Designing a minibinder against an HTH LytTR-type domain from Emticicia

A tyrosine on a loop, offering both an aromatic face and a polar hydroxyl, was the most distinctive residue of the site. It belonged to the target, an HTH LytTR-type domain-containing protein from Emticicia, whose sequence here may represent just one domain. The binder was a 77-residue minibinder. All structures and binding effects described here were predicted by computation, and none was measured.

Target sequence: MQLKNTQQICHLEGSINYTIVHFNTGRKEVLAYTLKKCEALLDESDSGHFIRIHKSFLVNKSSIKEIKPRPLNKVVLYSGIELPLARRRNKFNLEDPNNLLHTEK

Starting binder sequence: QNYNAEEIPEAFIREFNSLGSEDQDAGIRFFEKFMRLKRRLKRNPLSEEERREIEARAIALFRRFQRRIRESIRRRQ

Structure prediction before any mutation:
């Protein structure tokens, strides 16, 4: 089983029983999967393109404009949306010269 | 169809994709209100009457959402 149109996905937003898929067009879909399940499916079909930045957010790397390090802990998307970045997930190795979040905790 | 509260999240997902883009935010708000009511059913000690009242509100909320979907489809035709 695979998620569809994954290259058009901007980010995914998780809730307890469902996930909202946010597409680059602004359109949304709702899936009967947890964010953890969506992450696993994308790791199988689209490995390396999505990154979990928060318990509630999984983001297409292509959508990331900037990562704001501590104390702000935000991921800024090219759309202008800012998403929270969890401290324990700051080991990302993003190709951004200002990205300090992949340092050891 | 006669839904119980356990079946409504899946029914919502099936029908949500029929909304036009202009109605999706409202659809998500309906769904979020429904899920708050459902959490009350699962986590709070409730009398039988309180349970019936919350279930009736959740079903009514879903029926309002279904009307929104029918209106959205009709506007696009």
């Amino acid at each position: 089983m695979q998620l569809k149109n994954t290259q058009q996905i901007c980010h995914l937003e998780g809730s307890i029983n469902y996930t909202i898929v946010h597409f680059n067009t602004g359109r949304k879909e709702v899936l009967a999967y947890t964010l953890k399940k969506c992450e696993a499916l994308l790791d199988e079909s689209d490995s390396g393109h999505f990154i979990r930045i928060h318990k509630s957010f999984l983001v297409n790397k292509s959508s990331i404009k900037e990562i704001k390090p501590r104390p702000l802990n935000k991921v800024v998307l090219y759309s202008g949306i800012e998403l929270p970045l969890a401290r324990r997930r700051n080991k990302f190795n993003l190709e951004d010269p200002n990205n300090l979040l992949h340092t050891e905790k | 169809q006669n839904y119980n509260a356990e079946e409504i999240p899946e029914a919502f997902i099936r029908e949500f994709n029929s909304l036009g883009s202009e109605d999706q935010d409202a659809g998500i708000r309906f769904f979020e209100k429904f899920m708050r009511l459902k959490r009350r059913l699962k986590r709070n000690p409730l009398s039988e009457e309180e349970r019936r009242e919350i279930e009736a509100r959740a079903i009514a909320l879903f029926r309002r959402f279904q009307r929104r979907i029918r209106e959205s489809i009709r506007r696009r035709q």

On the target, Tyr18 and Ala32 lay in loops, while Ile20 and the stretch from Gly26 to Val30 lay in strands. In the binder's first helix, Ile13 rested against target Val30 and Ala32, and Phe16 against Lys28, Glu29 and Val30. The backbone of binder Leu19, in a loop, hydrogen-bonded to target Arg27. The second helix supplied Ser21, Gln24, Ile28 and Phe31, along with Asp25, which formed a salt bridge with target Lys28.

Each mutant was compared with the parent sequence, meaning the best design up to that point.

1. S21M+Q24I+F31L appeared, in the prediction, to impair binding to the target. In the parent's second helix, Ser21 had hydrogen-bonded to target Arg27, Gln24 had lain against Arg27 and Lys28 while bonding to the Lys28 backbone, and Phe31 had rested on Tyr18. The mutant could not be placed on the target with confidence. Methionine and isoleucine cannot reproduce those hydrogen bonds, and leucine has no ring, but no single replacement could be blamed. The parent was kept.

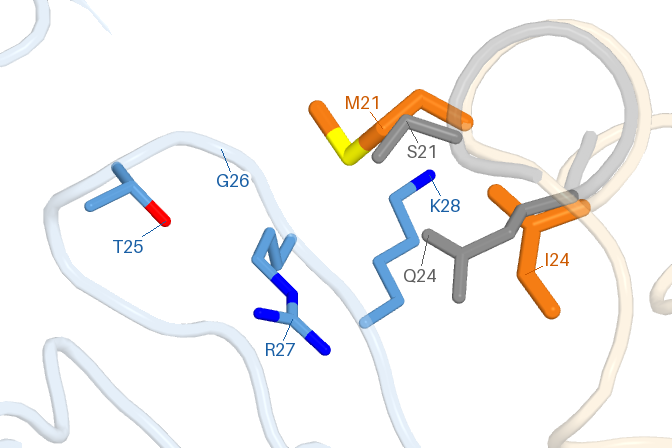
Binder replacements Q24I and S21M near target Thr25, Gly26, Arg27 and Lys28, with old side chains in gray, new ones in orange and target residues in blue. Here and below, any dashes link polar atoms that lie close in one sampled model; the description keeps to bonds found in a majority of the models.

2. When N4D was introduced, the computed verdict for binding was impairment. Binder Asn4, in a loop near the N-terminus, had made no lasting contact with the target, yet the mutant had no reliable bound position. The replacement added a negative charge with little change in shape. The contacts did not explain the loss, and Asn4 stayed.

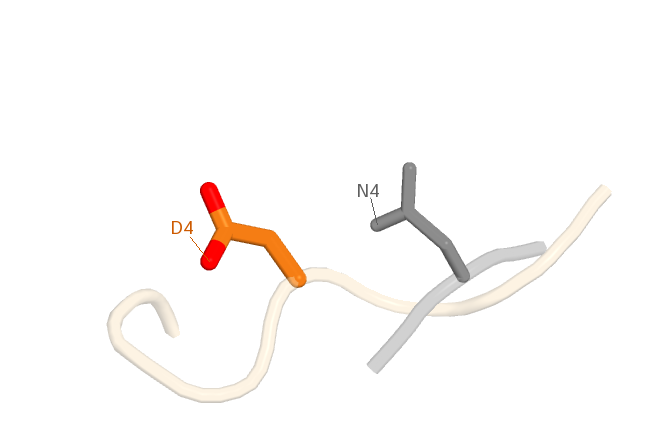
N4D, with the mutant laid onto the earlier design's pose and no target residue near enough to draw.

3. With Q24K in the binder, predicted affinity for the target fell sharply. Gln24 had packed against target Arg27 and Lys28 and hydrogen-bonded to the backbone of the latter; with lysine, the binding arrangement became uncertain. A positive charge beside these basic residues was plausibly unwelcome, and lysine also lacked the amide that suited the strand's backbone. The mutant was discarded.

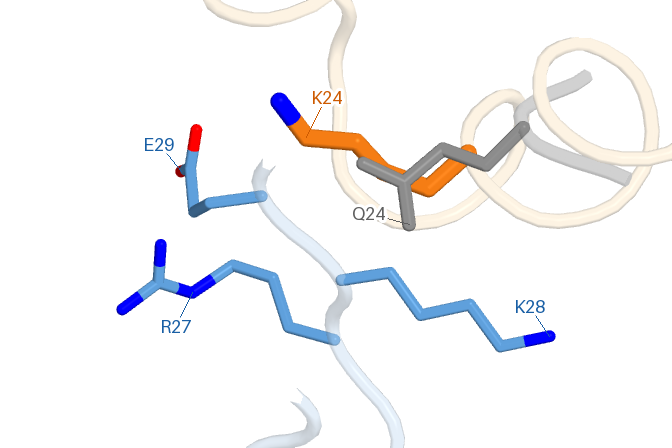
Q24K beside target Arg27, Lys28 and Glu29.

4. F16A+D25E+I28M appeared to impair modelled binding severely. Binder Phe16 had covered target Lys28 through Val30, Asp25 had paired with Lys28, and Ile28 had leaned on Ile20. No dependable complex emerged for the mutant. Alanine removed a large packing surface, glutamate moved the charge farther out, and methionine exchanged a branched side chain for a flexible one. Any of these could have contributed, and none was carried forward.

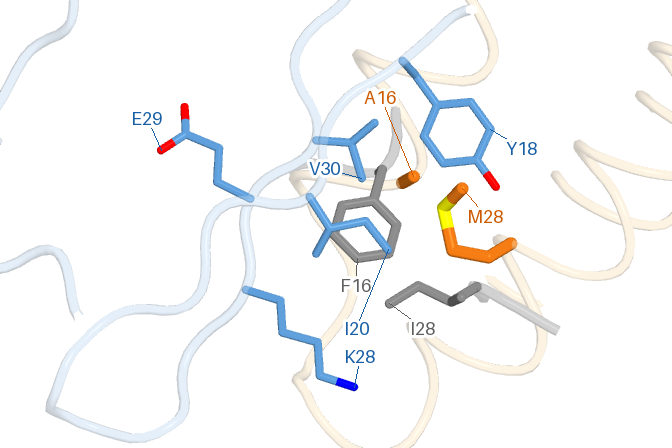
I28M and F16A with target Tyr18, Ile20, Lys28, Glu29 and Val30.

5. Once F31V was introduced, the predicted verdict was a large impairment. The ring of binder Phe31 had packed against target Tyr18, whereas the valine mutant found no convincing fit. Valine was probably too short to reach the tyrosine, and its branching near the backbone also suits a helix poorly. This single replacement suggested that being hydrophobic was not enough here, and Phe31 was retained.

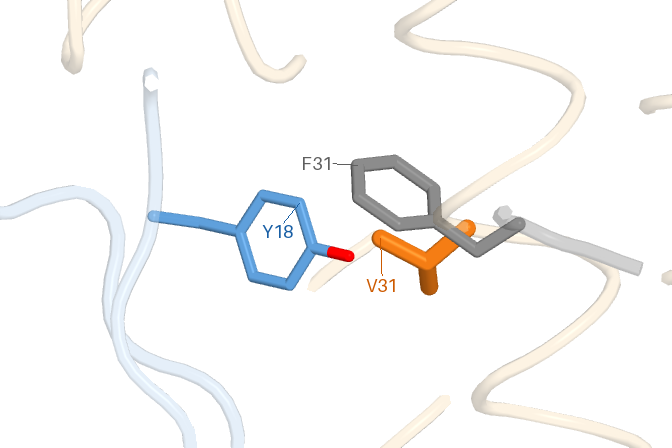
F31V next to target Tyr18.

6. When Q24E was put into the binder, computed affinity dropped steeply. A negative charge might have seemed a good match for target Arg27 and Lys28, but the packing and backbone hydrogen bond of Gln24 gave way to an unresolved binding position. Glutamate has nearly the shape of glutamine but cannot donate a hydrogen bond. Since both charges had fared badly, the likeliest inference was that the position needed its neutral amide, so Gln24 remained.

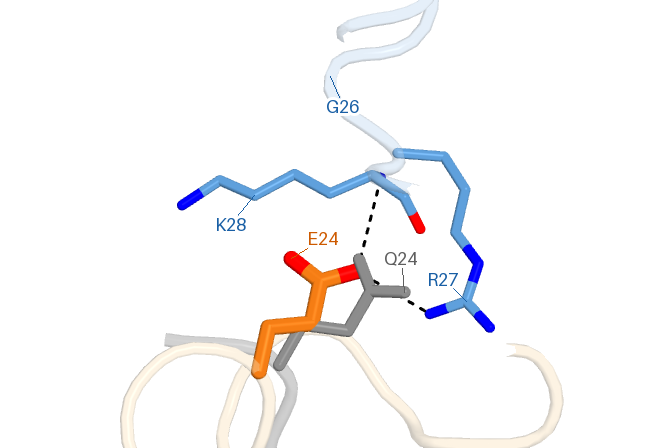
Q24E beside target Gly26, Arg27 and Lys28.

7. I28L appeared to improve predicted binding to the target. Binder Ile28, in the second helix, had touched target Ile20; leucine kept that contact and also reached Lys28. Elsewhere, binder Asn17 began to pack against target Glu29 and to hydrogen-bond with the Val30 backbone. Leucine branches farther from the main chain and sits comfortably in helices, which may have let the binder settle more closely against the strands. This mutant became the parent.

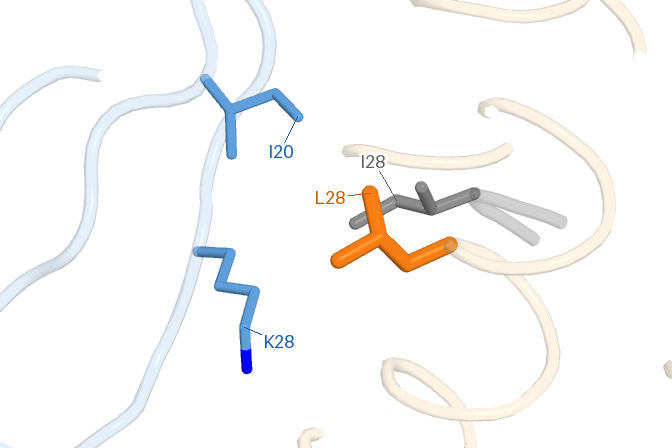
I28L with target Ile20 and Lys28.

8. With P9F introduced, the verdict for modelled binding was improvement. Pro9, in the binder's first helix, had only grazed target Tyr18, whereas phenylalanine packed against Ala32. The small methyl group of alanine presumably left room for a broad ring to cover it. Although binder Phe16 lost its contact with target Lys28, the mutant came out ahead and became the new parent.

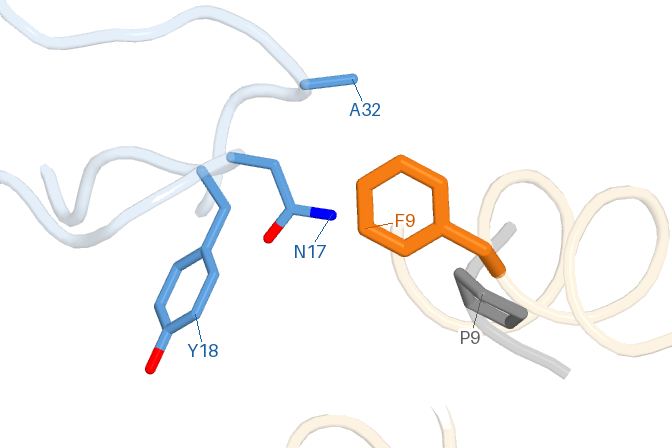
P9F near target Asn17, Tyr18 and Ala32.

9. When R39N went into the binder, predicted affinity held about level. Arg39, farther along the second helix, had lain against target Ile16, and the shorter asparagine instead hydrogen-bonded to target Asn17. One modest interaction with this loop seemed to have been traded for another of similar worth. The parent was unchanged.

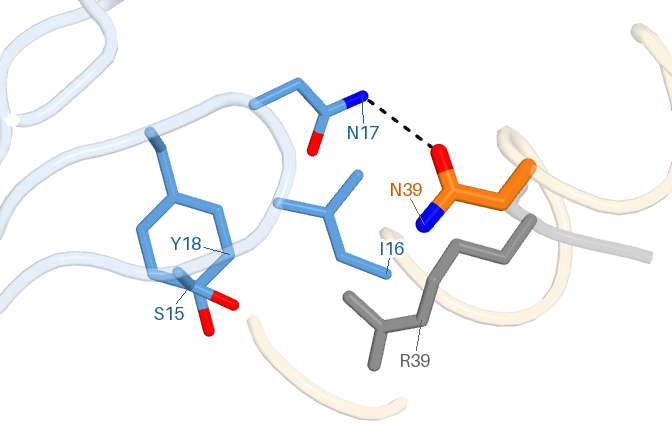
R39N near target Ser15, Ile16, Asn17 and Tyr18.

10. F16Y appeared to weaken computed binding to the target. Tyrosine packed against target Glu29 and Val30 just as binder Phe16 had, and binder Met35 even gained a contact with target Asn17. The contacts therefore did not account for the decline. The added hydroxyl may have been awkward to accommodate in this parent, which kept its phenylalanine.

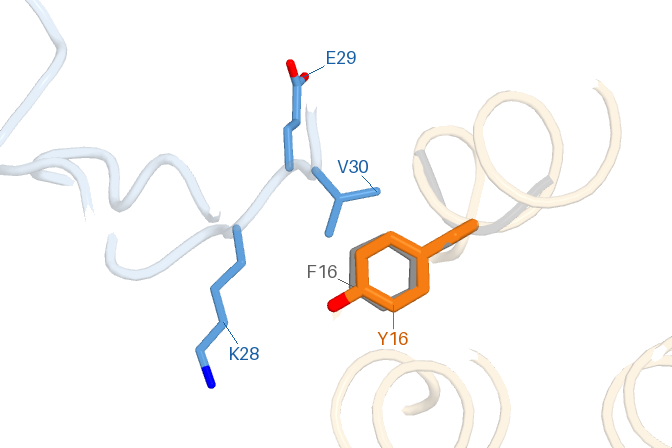
F16Y against target Lys28, Glu29 and Val30.

11. When S21Q+R39N+R43N was introduced, the predicted verdict was improvement. In this parent, Ser21 had only brushed target Arg27. The longer glutamine hydrogen-bonded to the Thr25 backbone and lay along Gly26 and Arg27. Binder Asn39 again exchanged packing on target Ile16 for a hydrogen bond to Asn17, while binder position 43 had no steady contact before or after.

Because R39N alone had been neutral, the reach of Gln21 was an attractive explanation. It was never tested alone, however, and removing the arginines also reduced the binder's positive charge. All three replacements entered the parent sequence.

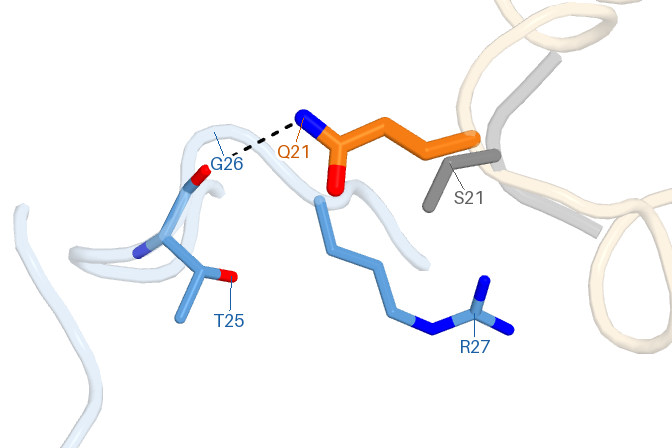
S21Q with target Thr25, Gly26 and Arg27.

12. With Q1S in the binder, modelled affinity stayed much the same. Neither glutamine nor serine at the binder's N-terminus engaged the target steadily, so shortening this polar side chain presumably had little to disturb. The replacement was not adopted.

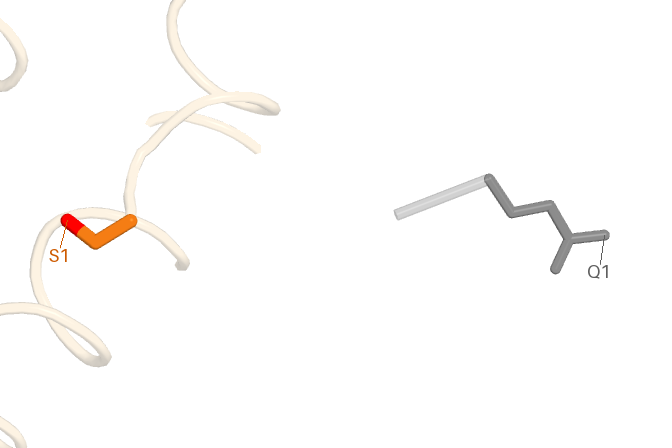
Q1S, with the old binder laid onto the new pose and no target residue near enough to draw.

13. N17E appeared to impair predicted binding greatly. Binder Asn17, in the first helix, had bonded through its own backbone to target Arg27, packed against Glu29 and hydrogen-bonded to the Val30 backbone. The mutant yielded no trustworthy complex. Glutamate was longer, lacked the amide donor and would have brought a negative charge close to target Glu29, all plausible reasons for the loss. The asparagine was kept.

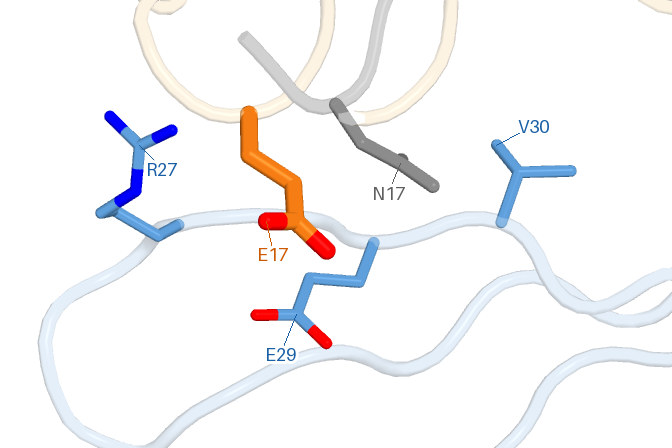
Binder replacement N17E near target Arg27, Glu29 and Val30.

14. When Y3M was introduced, the computed verdict was essentially no change. Binder position 3, in the N-terminal loop, made no persistent target contact as either tyrosine or methionine. Its ring was apparently dispensable, and the parent stood.

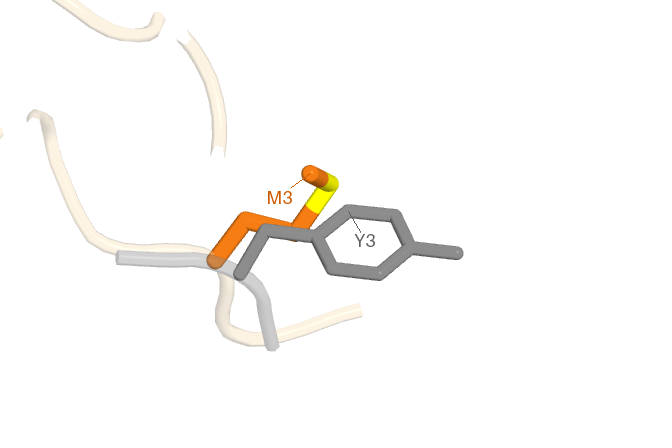
Y3M, with no target residue close enough to be shown.

15. When E32K was put into the binder, predicted affinity held roughly steady. Glu32, in the second helix, had skimmed target Tyr18 and Ile20, and lysine did likewise while also brushing Glu13. Lysine might have been expected to pair with that glutamate, but the contact was probably too glancing for the charge reversal to matter. The parent kept Glu32.

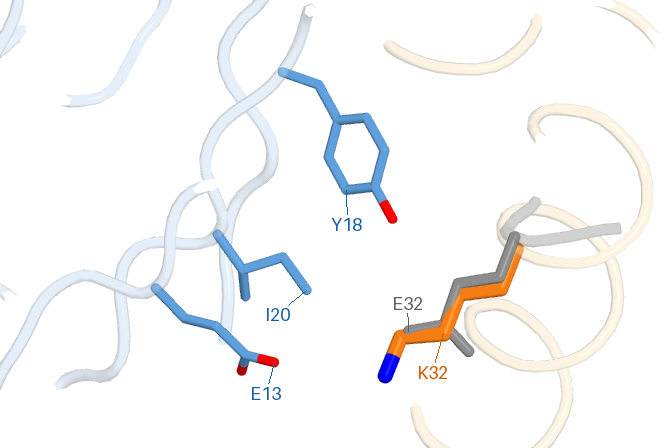
E32K near target Glu13, Tyr18 and Ile20.

16. F16Y, now made in the later parent, appeared to have no appreciable effect on modelled binding. Binder Phe16 here covered target Lys28, Glu29 and Val30, while tyrosine retained only Val30. The contacts did not explain why this reduced packing was tolerated when the same replacement had been harmful in mutant 10. Tyrosine offered no advantage in either setting, so Phe16 stayed.

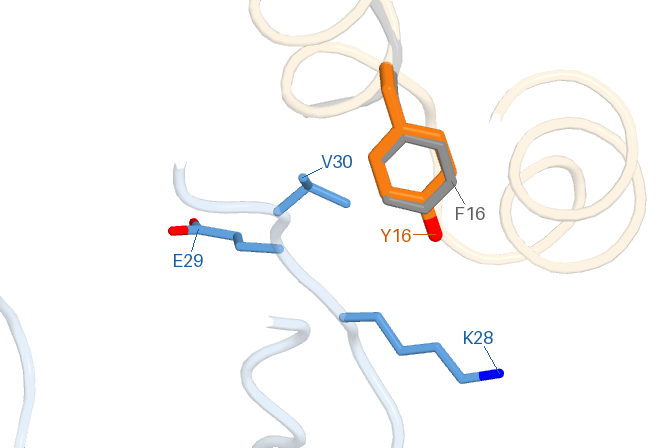
F16Y in the later parent, with target Lys28, Glu29 and Val30.

The best design overall was mutant 11, which carried P9F+S21Q+I28L+R39N+R43N relative to the start. It was predicted to bind far better than the starting design, and its interface was modelled with confidence.

Final binder sequence: QNYNAEEIFEAFIREFNSLGQEDQDAGLRFFEKFMRLKNRLKNNPLSEEERREIEARAIALFRRFQRRIRESIRRRQ

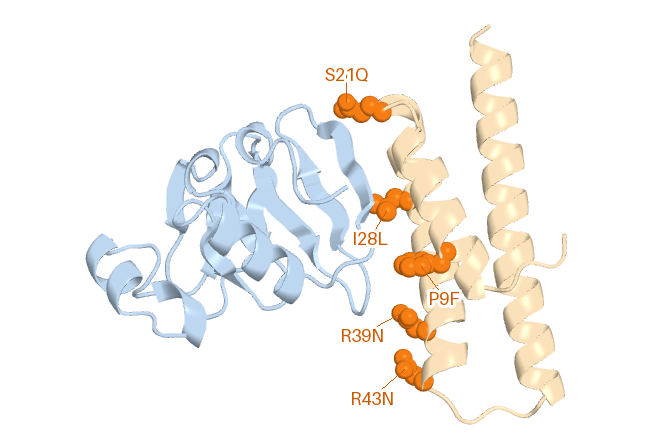
The whole final complex, with the target in pale blue, the binder in pale orange and side chains that differ from the start as orange spheres.

The predictions favored a binder that covered the target's nonpolar surface with substantial side chains. Binder Phe9 and Ile13 covered target Ala32, while Ile13, Phe16 and Phe31 gathered around Val30. Leucine was preferred to isoleucine at binder position 28, against target Ile20, and Phe31 and Met35 lay on target Tyr18.

Along the target's strand, the predictions favored neutral amides able to hydrogen-bond to its backbone: binder Asn17 to Val30, Gln24 to Lys28 and, with less direct evidence, Gln21 to Thr25. The backbones of binder Asn17 and Leu19 also bonded to target Arg27, and binder Asp25 provided the salt bridge to Lys28.

The replacements to avoid, by these predictions, were either charge at binder position 24, glutamate at 17, a small side chain such as valine at 31 and, for unexplained reasons, aspartate at 4. Tyrosine at 16 was neutral at best, while binder positions 1, 3, 32 and 39 tolerated the alternatives tried.